# Point mutations in a nanobody designed against ParE

Target, the bacterial plasmid stabilization protein ParE: MSFPYTFSPAVQADIARILETSEEEFGPAARLRYAALINTALSDIAANPYRVESRAWPELGRGARSWHLQLSRERARTPTGMVSQPRHIIFYRIEAGVVIIERVLHERQDLRRKFAR

Starting nanobody: DVQLVESGGGLVQAGGSLRLSCAASGFTSRDDIYYWGRQAPGKGREWVSDISLLLGLTYYASSVKGRFTISRDNAKNTLYLQMNNLKPEDTALYYCVKLILYSSSWIDVWGQGTQVTVSS

This is the structural model for those sequences.
């Protein structure tokens, strides 16, 4: 059984930027590998958003959690290979039985600035 | 078993339009990634356009940007390529590819292609 999920407007922009950068630097095959990785991670989150490998973030709000893309790397292989060292983290929360995908951020980004309000 | 069937190719004069379809049969997921490629006579394969996420994010080769539009009808499990202002250089066998997550990897499924011929 998997959870339904939706995307925030902010995460849509995050994903678009990550994939655009990947295409610009490494071409369409690399972008497609990174897209496949993100999709695999979304499937992993949807299958069980409370996995022990995920991290809770109570300071970001009730039900806030994150999933590092490297945790899905091995299951995201494509015919052209897989992403060598994924550097991004999916931030999500669970609300009323739905997973809200909030952001996809580089592991070195300052979370306080990205979630400050 | 997943199969892809392209249609909508044909002969058209320069400046004309065609709409290609790629009907997918078998298992479908909203997470599937689709792309169009083409192969001109005596040339290698060229990626043309893809639509890769639930968000409807679309990407185009620079040679077709502004003239071609990719879209997907999830209810019909069908991928489209609207080709406007066609040029003789667009003459090619057009094929679709679907990337699907199967078990622990992404695999590709290829269509046989539909011919587009643009006369000058």
């Amino acid at each position: 059984m998997s959870f339904p999920y939706t995307f925030s407007p902010a995460v849509q922009a995050d994903i678009a930027r990550i994939l655009e950068t990947s295409e610009e630097e490494f071409g369409p095959a690399a972008r497609l590998r990174y897209a496949a990785l993100i999709n695999t991670a979304l499937s992993d989150i949807a299958a069980n958003p409370y996995r022990v490998e995920s991290r809770a973030w109570p300071e970001l709000g009730r039900g806030a959690r994150s999933w590092h893309l490297q945790l899905s790397r091995e299951r995201a292989r494509t015919p052209t290979g897989m992403v060598s060292q994924p550097r991004h983290i999916i931030f999500y929360r669970i609300e009323a039985g739905v997973v809200i995908i909030e952001r996809v951020l580089h592991e070195r980004q300052d979370l306080r600035r990205k979630f400050a309000r | 078993d997943v199969q892809l069937v392209e249609s909508g190719g044909g002969l058209v004069q320069a400046g004309g339009s065609l709409r290609l379809s790629c009907a997918a049969s078998g298992f479908t997921s909203r997470d599937d990634i689709y792309y169009w490629g083409r192969q001109a006579p005596g040339k290698g394969r060229e990626w043309v356009s893809d639509i890769s996420l639930l968000l409807g994010l679309t990407y185009y080769a620079s040679s077709v940007k502004g003239r071609f539009t990719i879209s997907r009808d999830n209810a019909k499990n069908t991928l489209y390529l609207q080709m406007n202002n066609l040029k003789p250089e667009d003459t090619a066998l057009y094929y679709c590819v679907k990337l699907i997550l199967y078990s622990s990897s992404w695999i590709d499924v290829w269509g046989q292609g539909t011919q587009v011929t643009v006369s000058s």

The site on ParE is mostly helical. It includes Q12 to E23 and P28 to S43, together with strand residues Y5 and F7 and a stretch from R75 to P79 that passes from helix into loop. In the starting model, the nanobody's CDR1 lies against target Y5, A35, A36 and N39. CDR2 covers the strand residues, the Q12 helix and R31, while CDR3 reaches from A36 and T40 across to P79. Both chains are numbered sequentially, not by an antibody scheme.

All structures and outcomes here come from structure prediction, and none has been measured in an assay.

## Round 1: S104N

S104N, in CDR3, is predicted to be advantageous and is carried forward. Both serine and asparagine only graze target E74 and R75. The amide offers a slightly longer polar group at this charged edge, but no new contact appears to explain the gain.

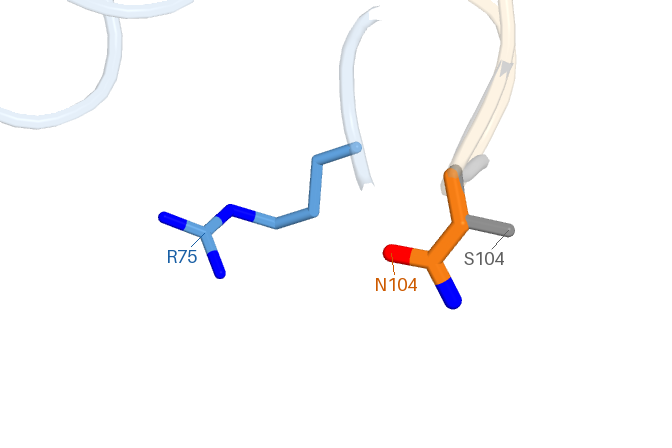
S104N near target R75, with the old side chain in gray, the new one in orange and target residues in blue. Only one of the repeated predictions is pictured each time, with dashes for its possible hydrogen bonds; only those that persist from model to model count as bonds in the text.

## Round 2: L57S

The CDR2 mutation L57S is predicted to be damaging, so leucine stays. L57 rests against target A16, whereas serine makes no lasting contact, and binder D50 also loses its packing against target L32. A small polar group is probably a poor cover for this nonpolar part of the helix.

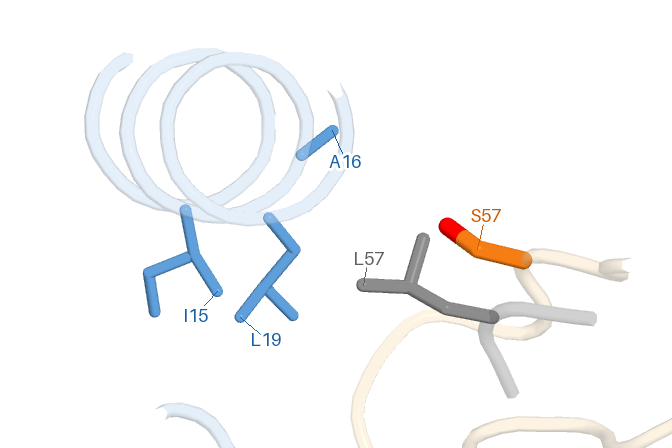
L57S beside target I15, A16 and L19.

## Round 3: D108F

D108F, late in CDR3, is predicted to be damaging and is set aside. Aspartate and phenylalanine both lie against target P79, so the contacts leave the loss unexplained. The larger, more hydrophobic side chain finds no additional partner.

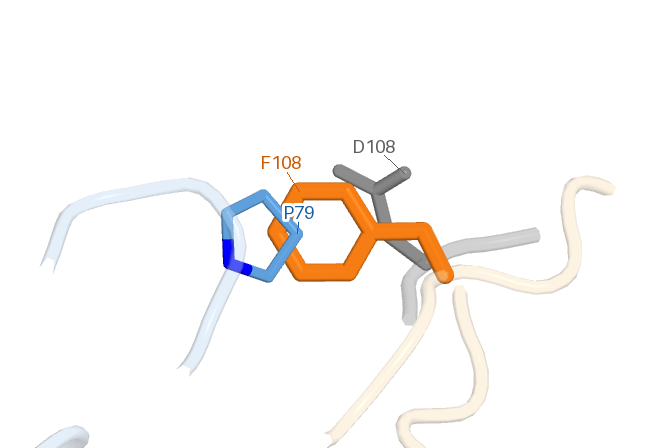
D108F next to target P79.

## Round 4: W106Q

For W106Q in CDR3, the predicted effect is severely damaging, and the mutation is dropped. Tryptophan nestles among target A36, N39, A76, R77 and T78. It hydrogen bonds to T40 and the A36 backbone, and its own backbone pairs with that of R77. Glutamine holds none of these contacts.

The nanobody shifts, bringing its I33 against target N39 and its Y35 and L99 against target L32, while binder D50 leaves L32 and binder S105 leaves target R77. The broad indole ring appears to bridge two parts of ParE in a way that a flexible amide cannot.

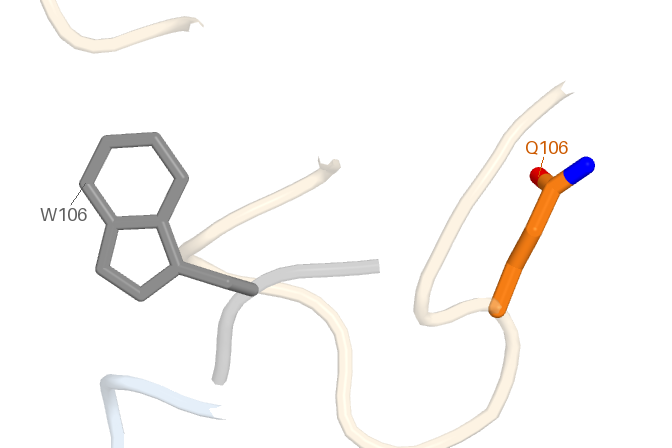
W106Q with the old binder laid onto the new pose, and no target residue close enough to be drawn.

## Round 5: L55R

L55R in CDR2 is predicted to be severely damaging, and leucine is retained. L55 fits against target F7, Q12 and I15, where strand meets helix. With arginine, the nanobody cannot be placed reliably on ParE. A likely reason is the cost of burying a long, charged side chain in this largely hydrophobic patch.

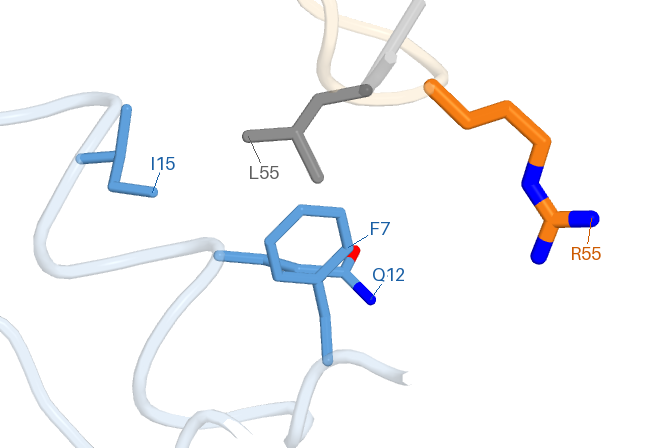
L55R with target F7, Q12 and I15.

## Round 6: S52G

S52G, also in CDR2, is predicted to be tolerated, leaving the best design so far unchanged. Neither residue touches ParE consistently, which suggests that the serine hydroxyl contributes little to the interface.

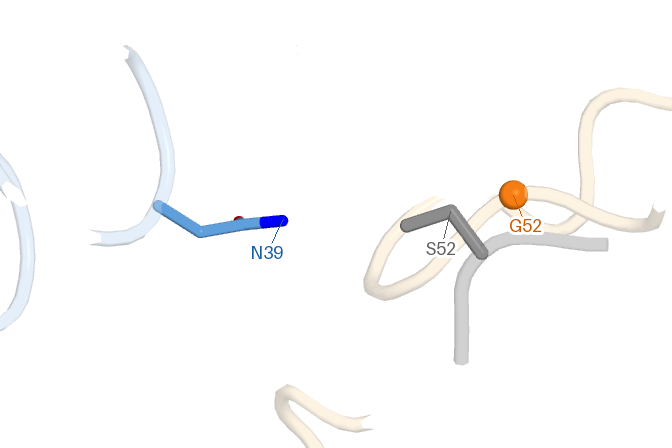
S52G near target N39.

## Round 7: S105G

The CDR3 mutation S105G is predicted to be advantageous, and it joins S104N in the best design so far. Serine leans on target R77, whereas glycine only brushes R75 and R77. Meanwhile, binder N104 gains a backbone hydrogen bond to R77. Glycine allows backbone angles that other residues disfavor, so it may let the loop settle more comfortably despite making less contact itself.

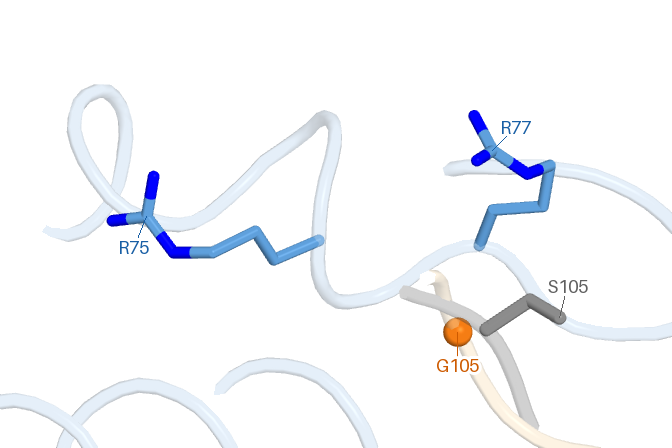
S105G alongside target R75 and R77.

## Round 8: W106Q

W106Q, now made next to G105, is again predicted to be severely damaging and is discarded. Tryptophan has the same packing and hydrogen bonds as before, spanning target A36 to T40 and A76 to T78. This time the glutamine variant yields no trustworthy arrangement of the complex. The neighboring glycine evidently does not make up for the missing ring.

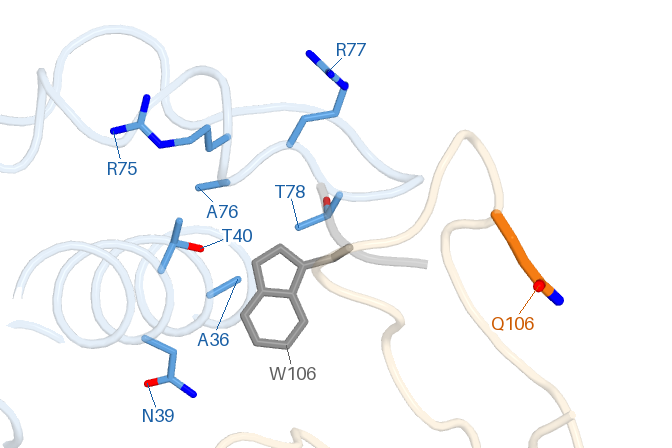
W106Q laid onto the earlier design's pose, with target A36, N39, T40 and R75 to T78.

## Round 9: L101Q

L101Q in CDR3 is predicted to be tolerated but is not carried forward. Leucine's packing against target T40 gives way to a hydrogen bond from glutamine to target S43. Binder D31 also bonds to S43 and binder Y35 meets target L32, while binder N104 loses its backbone bond to target R77. These gains and losses seem to balance on a surface whose hydroxyl-bearing residues can accept either kind of neighbor.

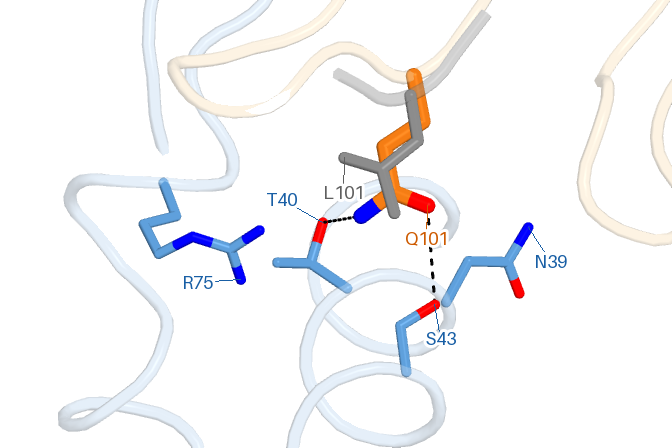
L101Q among target N39, T40, S43 and R75.

## Round 10: D50P

At the start of CDR2, D50P is predicted to be severely damaging, so aspartate remains. D50 forms a salt bridge with target R31 and sits against target L32, while the proline variant has no dependable modelled position. Proline removes the negative charge and may also distort the nanobody's strand, and this round cannot separate the two effects.

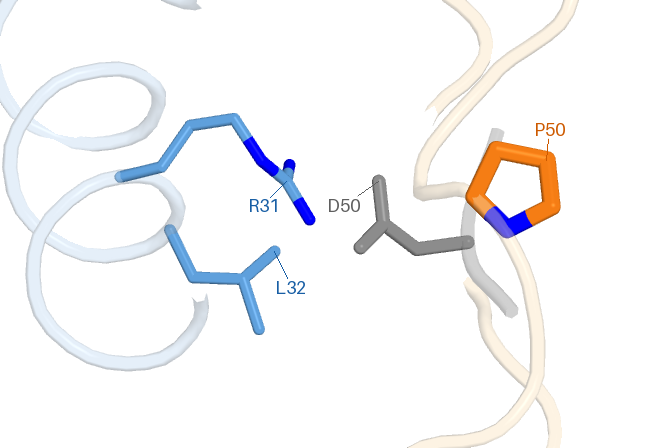
D50P laid onto the earlier design's pose, beside target R31 and L32.

## Round 11: Y35R

Y35R in CDR1 is predicted to be severely damaging and is not kept. Tyrosine makes only glancing contact with target L32, yet with arginine the placement of the whole nanobody becomes uncertain. So slight a contact does not account for the loss. Tyrosine may support neighboring binder residues, or a positive charge may be unwelcome near target R31 and L32.

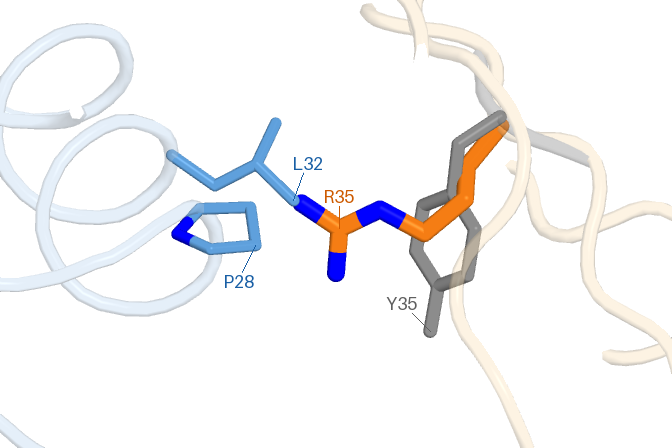
Y35R laid onto the earlier design's pose, with target P28 and L32.

## Round 12: L57R

The prediction for L57R in CDR2 is severely damaging, and the best design so far stands. Leucine covers target A16, whereas the arginine variant gives no reliable complex from which to read contacts. Together with L57S, this suggests that the helix face prefers a nonpolar partner and suits a long, charged residue even less than a small polar one.

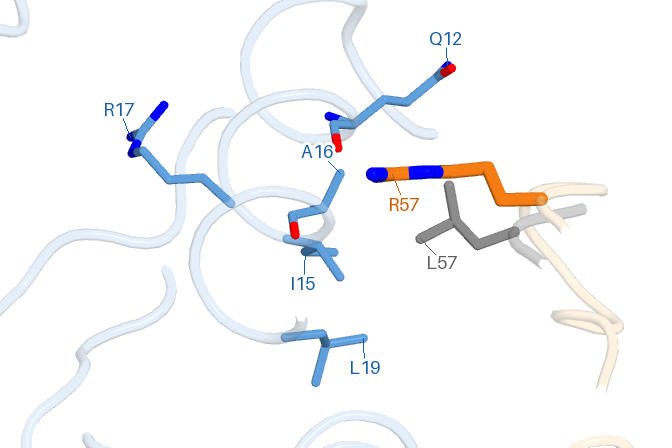
L57R laid onto the earlier design's pose, near target Q12, I15, A16, R17 and L19.

## Round 13: L99G

L99G, near the base of CDR3, is predicted to be damaging and is left behind. In the best design so far, leucine only skims target P79, and glycine has no persistent contact. Since little direct contact is lost, the cost may lie in poorer packing within the nanobody or a looser CDR3.

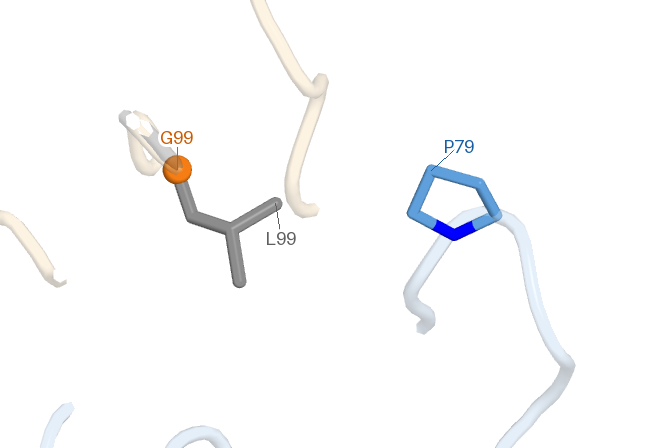
L99G near target P79.

## Round 14: L57V

L57V in CDR2 is predicted to be tolerated, though the design keeps leucine. Valine does not maintain the contact with target A16, and the backbone bond from binder N104 to target R77 disappears. Serine also loses A16 but fares worse, so that contact alone cannot decide the outcome. Across serine, arginine and valine, nonpolar character appears to matter more than reach.

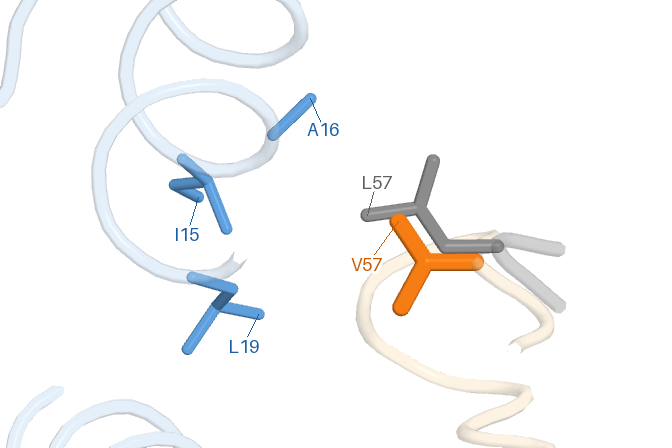
L57V beside target I15, A16 and L19.

## Round 15: D50F

D50F in CDR2 is predicted to be severely damaging and is rejected. Phenylalanine presses against target L19, R31, L32 and A35 but cannot form the salt bridge. Binder Y35, W47 and L57 gain contacts with target L32, R31 and I15, respectively. Binder L55 parts from target Q12, and binder N104 loses its backbone bond to target R77.

The added packing does not rescue the design. Both D50F and D50P remove the charge partner of target R31, which points to the salt bridge as the important feature.

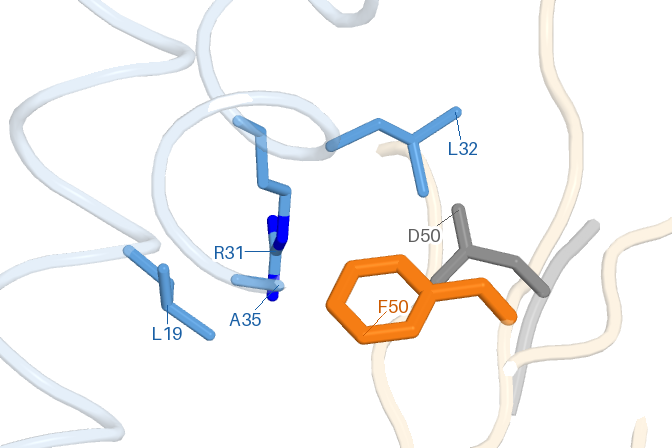
D50F among target L19, R31, L32 and A35.

## Round 16: S103A

In CDR3, S103A is predicted to be tolerated and is not adopted. Either residue lies just within reach of target R75, so the hydroxyl seems dispensable. Binder N104 again loses its backbone bond to target R77 without evident cost, making that bond a doubtful explanation for the benefit of S105G.

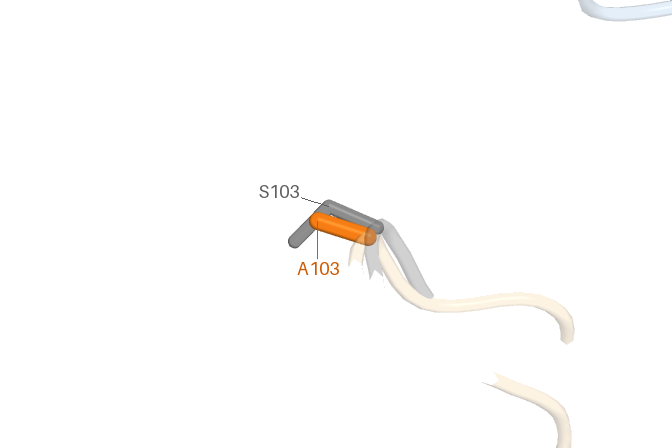
S103A, with no target residue near enough to be drawn.

## Round 17: D31L

The CDR1 mutation D31L is predicted to be advantageous and is kept. Aspartate hydrogen bonds to target Y5 and has a backbone hydrogen bond with target N39. Leucine gives up the Y5 bond, preserves the backbone bond and adds packing against N39 and S43. The bond from binder N104 to target R77 is lost as well. Leucine may cover this helix better while avoiding the cost of partly burying a carboxylate.

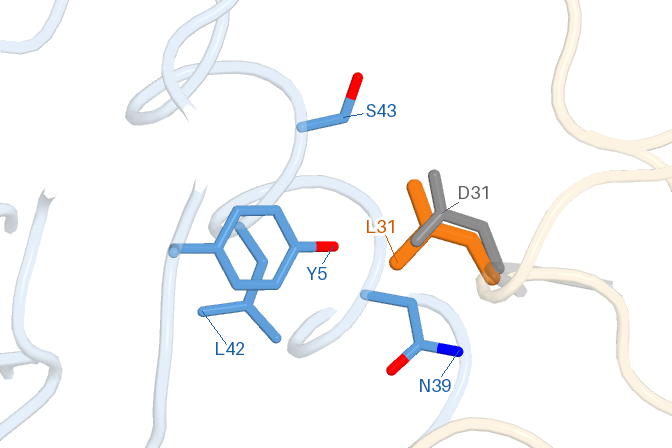
D31L with target Y5, N39, L42 and S43.

## The resulting design

The best design overall carries D31L, S104N and S105G. It is predicted to be far better than the starting nanobody, and its interface is modelled with confidence.

Final sequence: DVQLVESGGGLVQAGGSLRLSCAASGFTSRLDIYYWGRQAPGKGREWVSDISLLLGLTYYASSVKGRFTISRDNAKNTLYLQMNNLKPEDTALYYCVKLILYSNGWIDVWGQGTQVTVSS

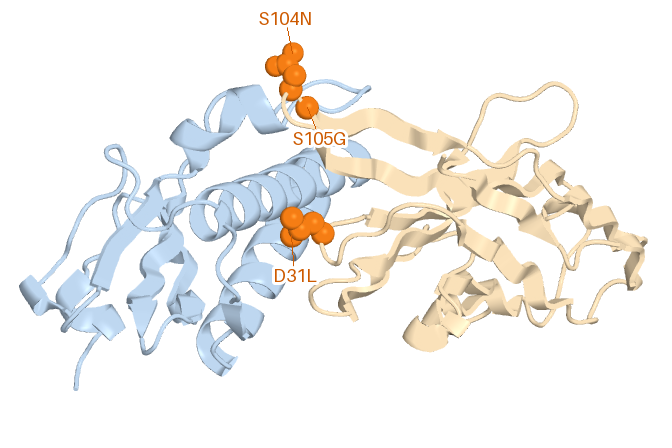
The whole final complex, with ParE in pale blue, the nanobody in pale orange and the side chains that differ from the start as orange spheres.

## What ParE wants from a binder

The predictions favor an interface carried by three binder positions. Tryptophan at 106 bridges target A36 to T40 and A76 to T78, aspartate at 50 pairs with target R31, and leucine at 55 covers target F7 and I15. Around these, they favor a nonpolar residue such as leucine or valine at binder position 57, leucine at 31, asparagine at 104 and glycine at 105. Binder Y35, L99 and D108 fare better than the replacements tried, despite modest contacts, while positions 52, 101 and 103 each accept the one alternative tested.

The predictions disfavor arginine at binder positions 35, 55 and 57, serine at 57, glycine at 99 and glutamine at 106. They also argue against replacing the acid at 50 with proline, or the acids at 50 and 108 with phenylalanine. On this surface, a side chain that matches its partners chemically appears to be worth more than one that simply touches more of the target.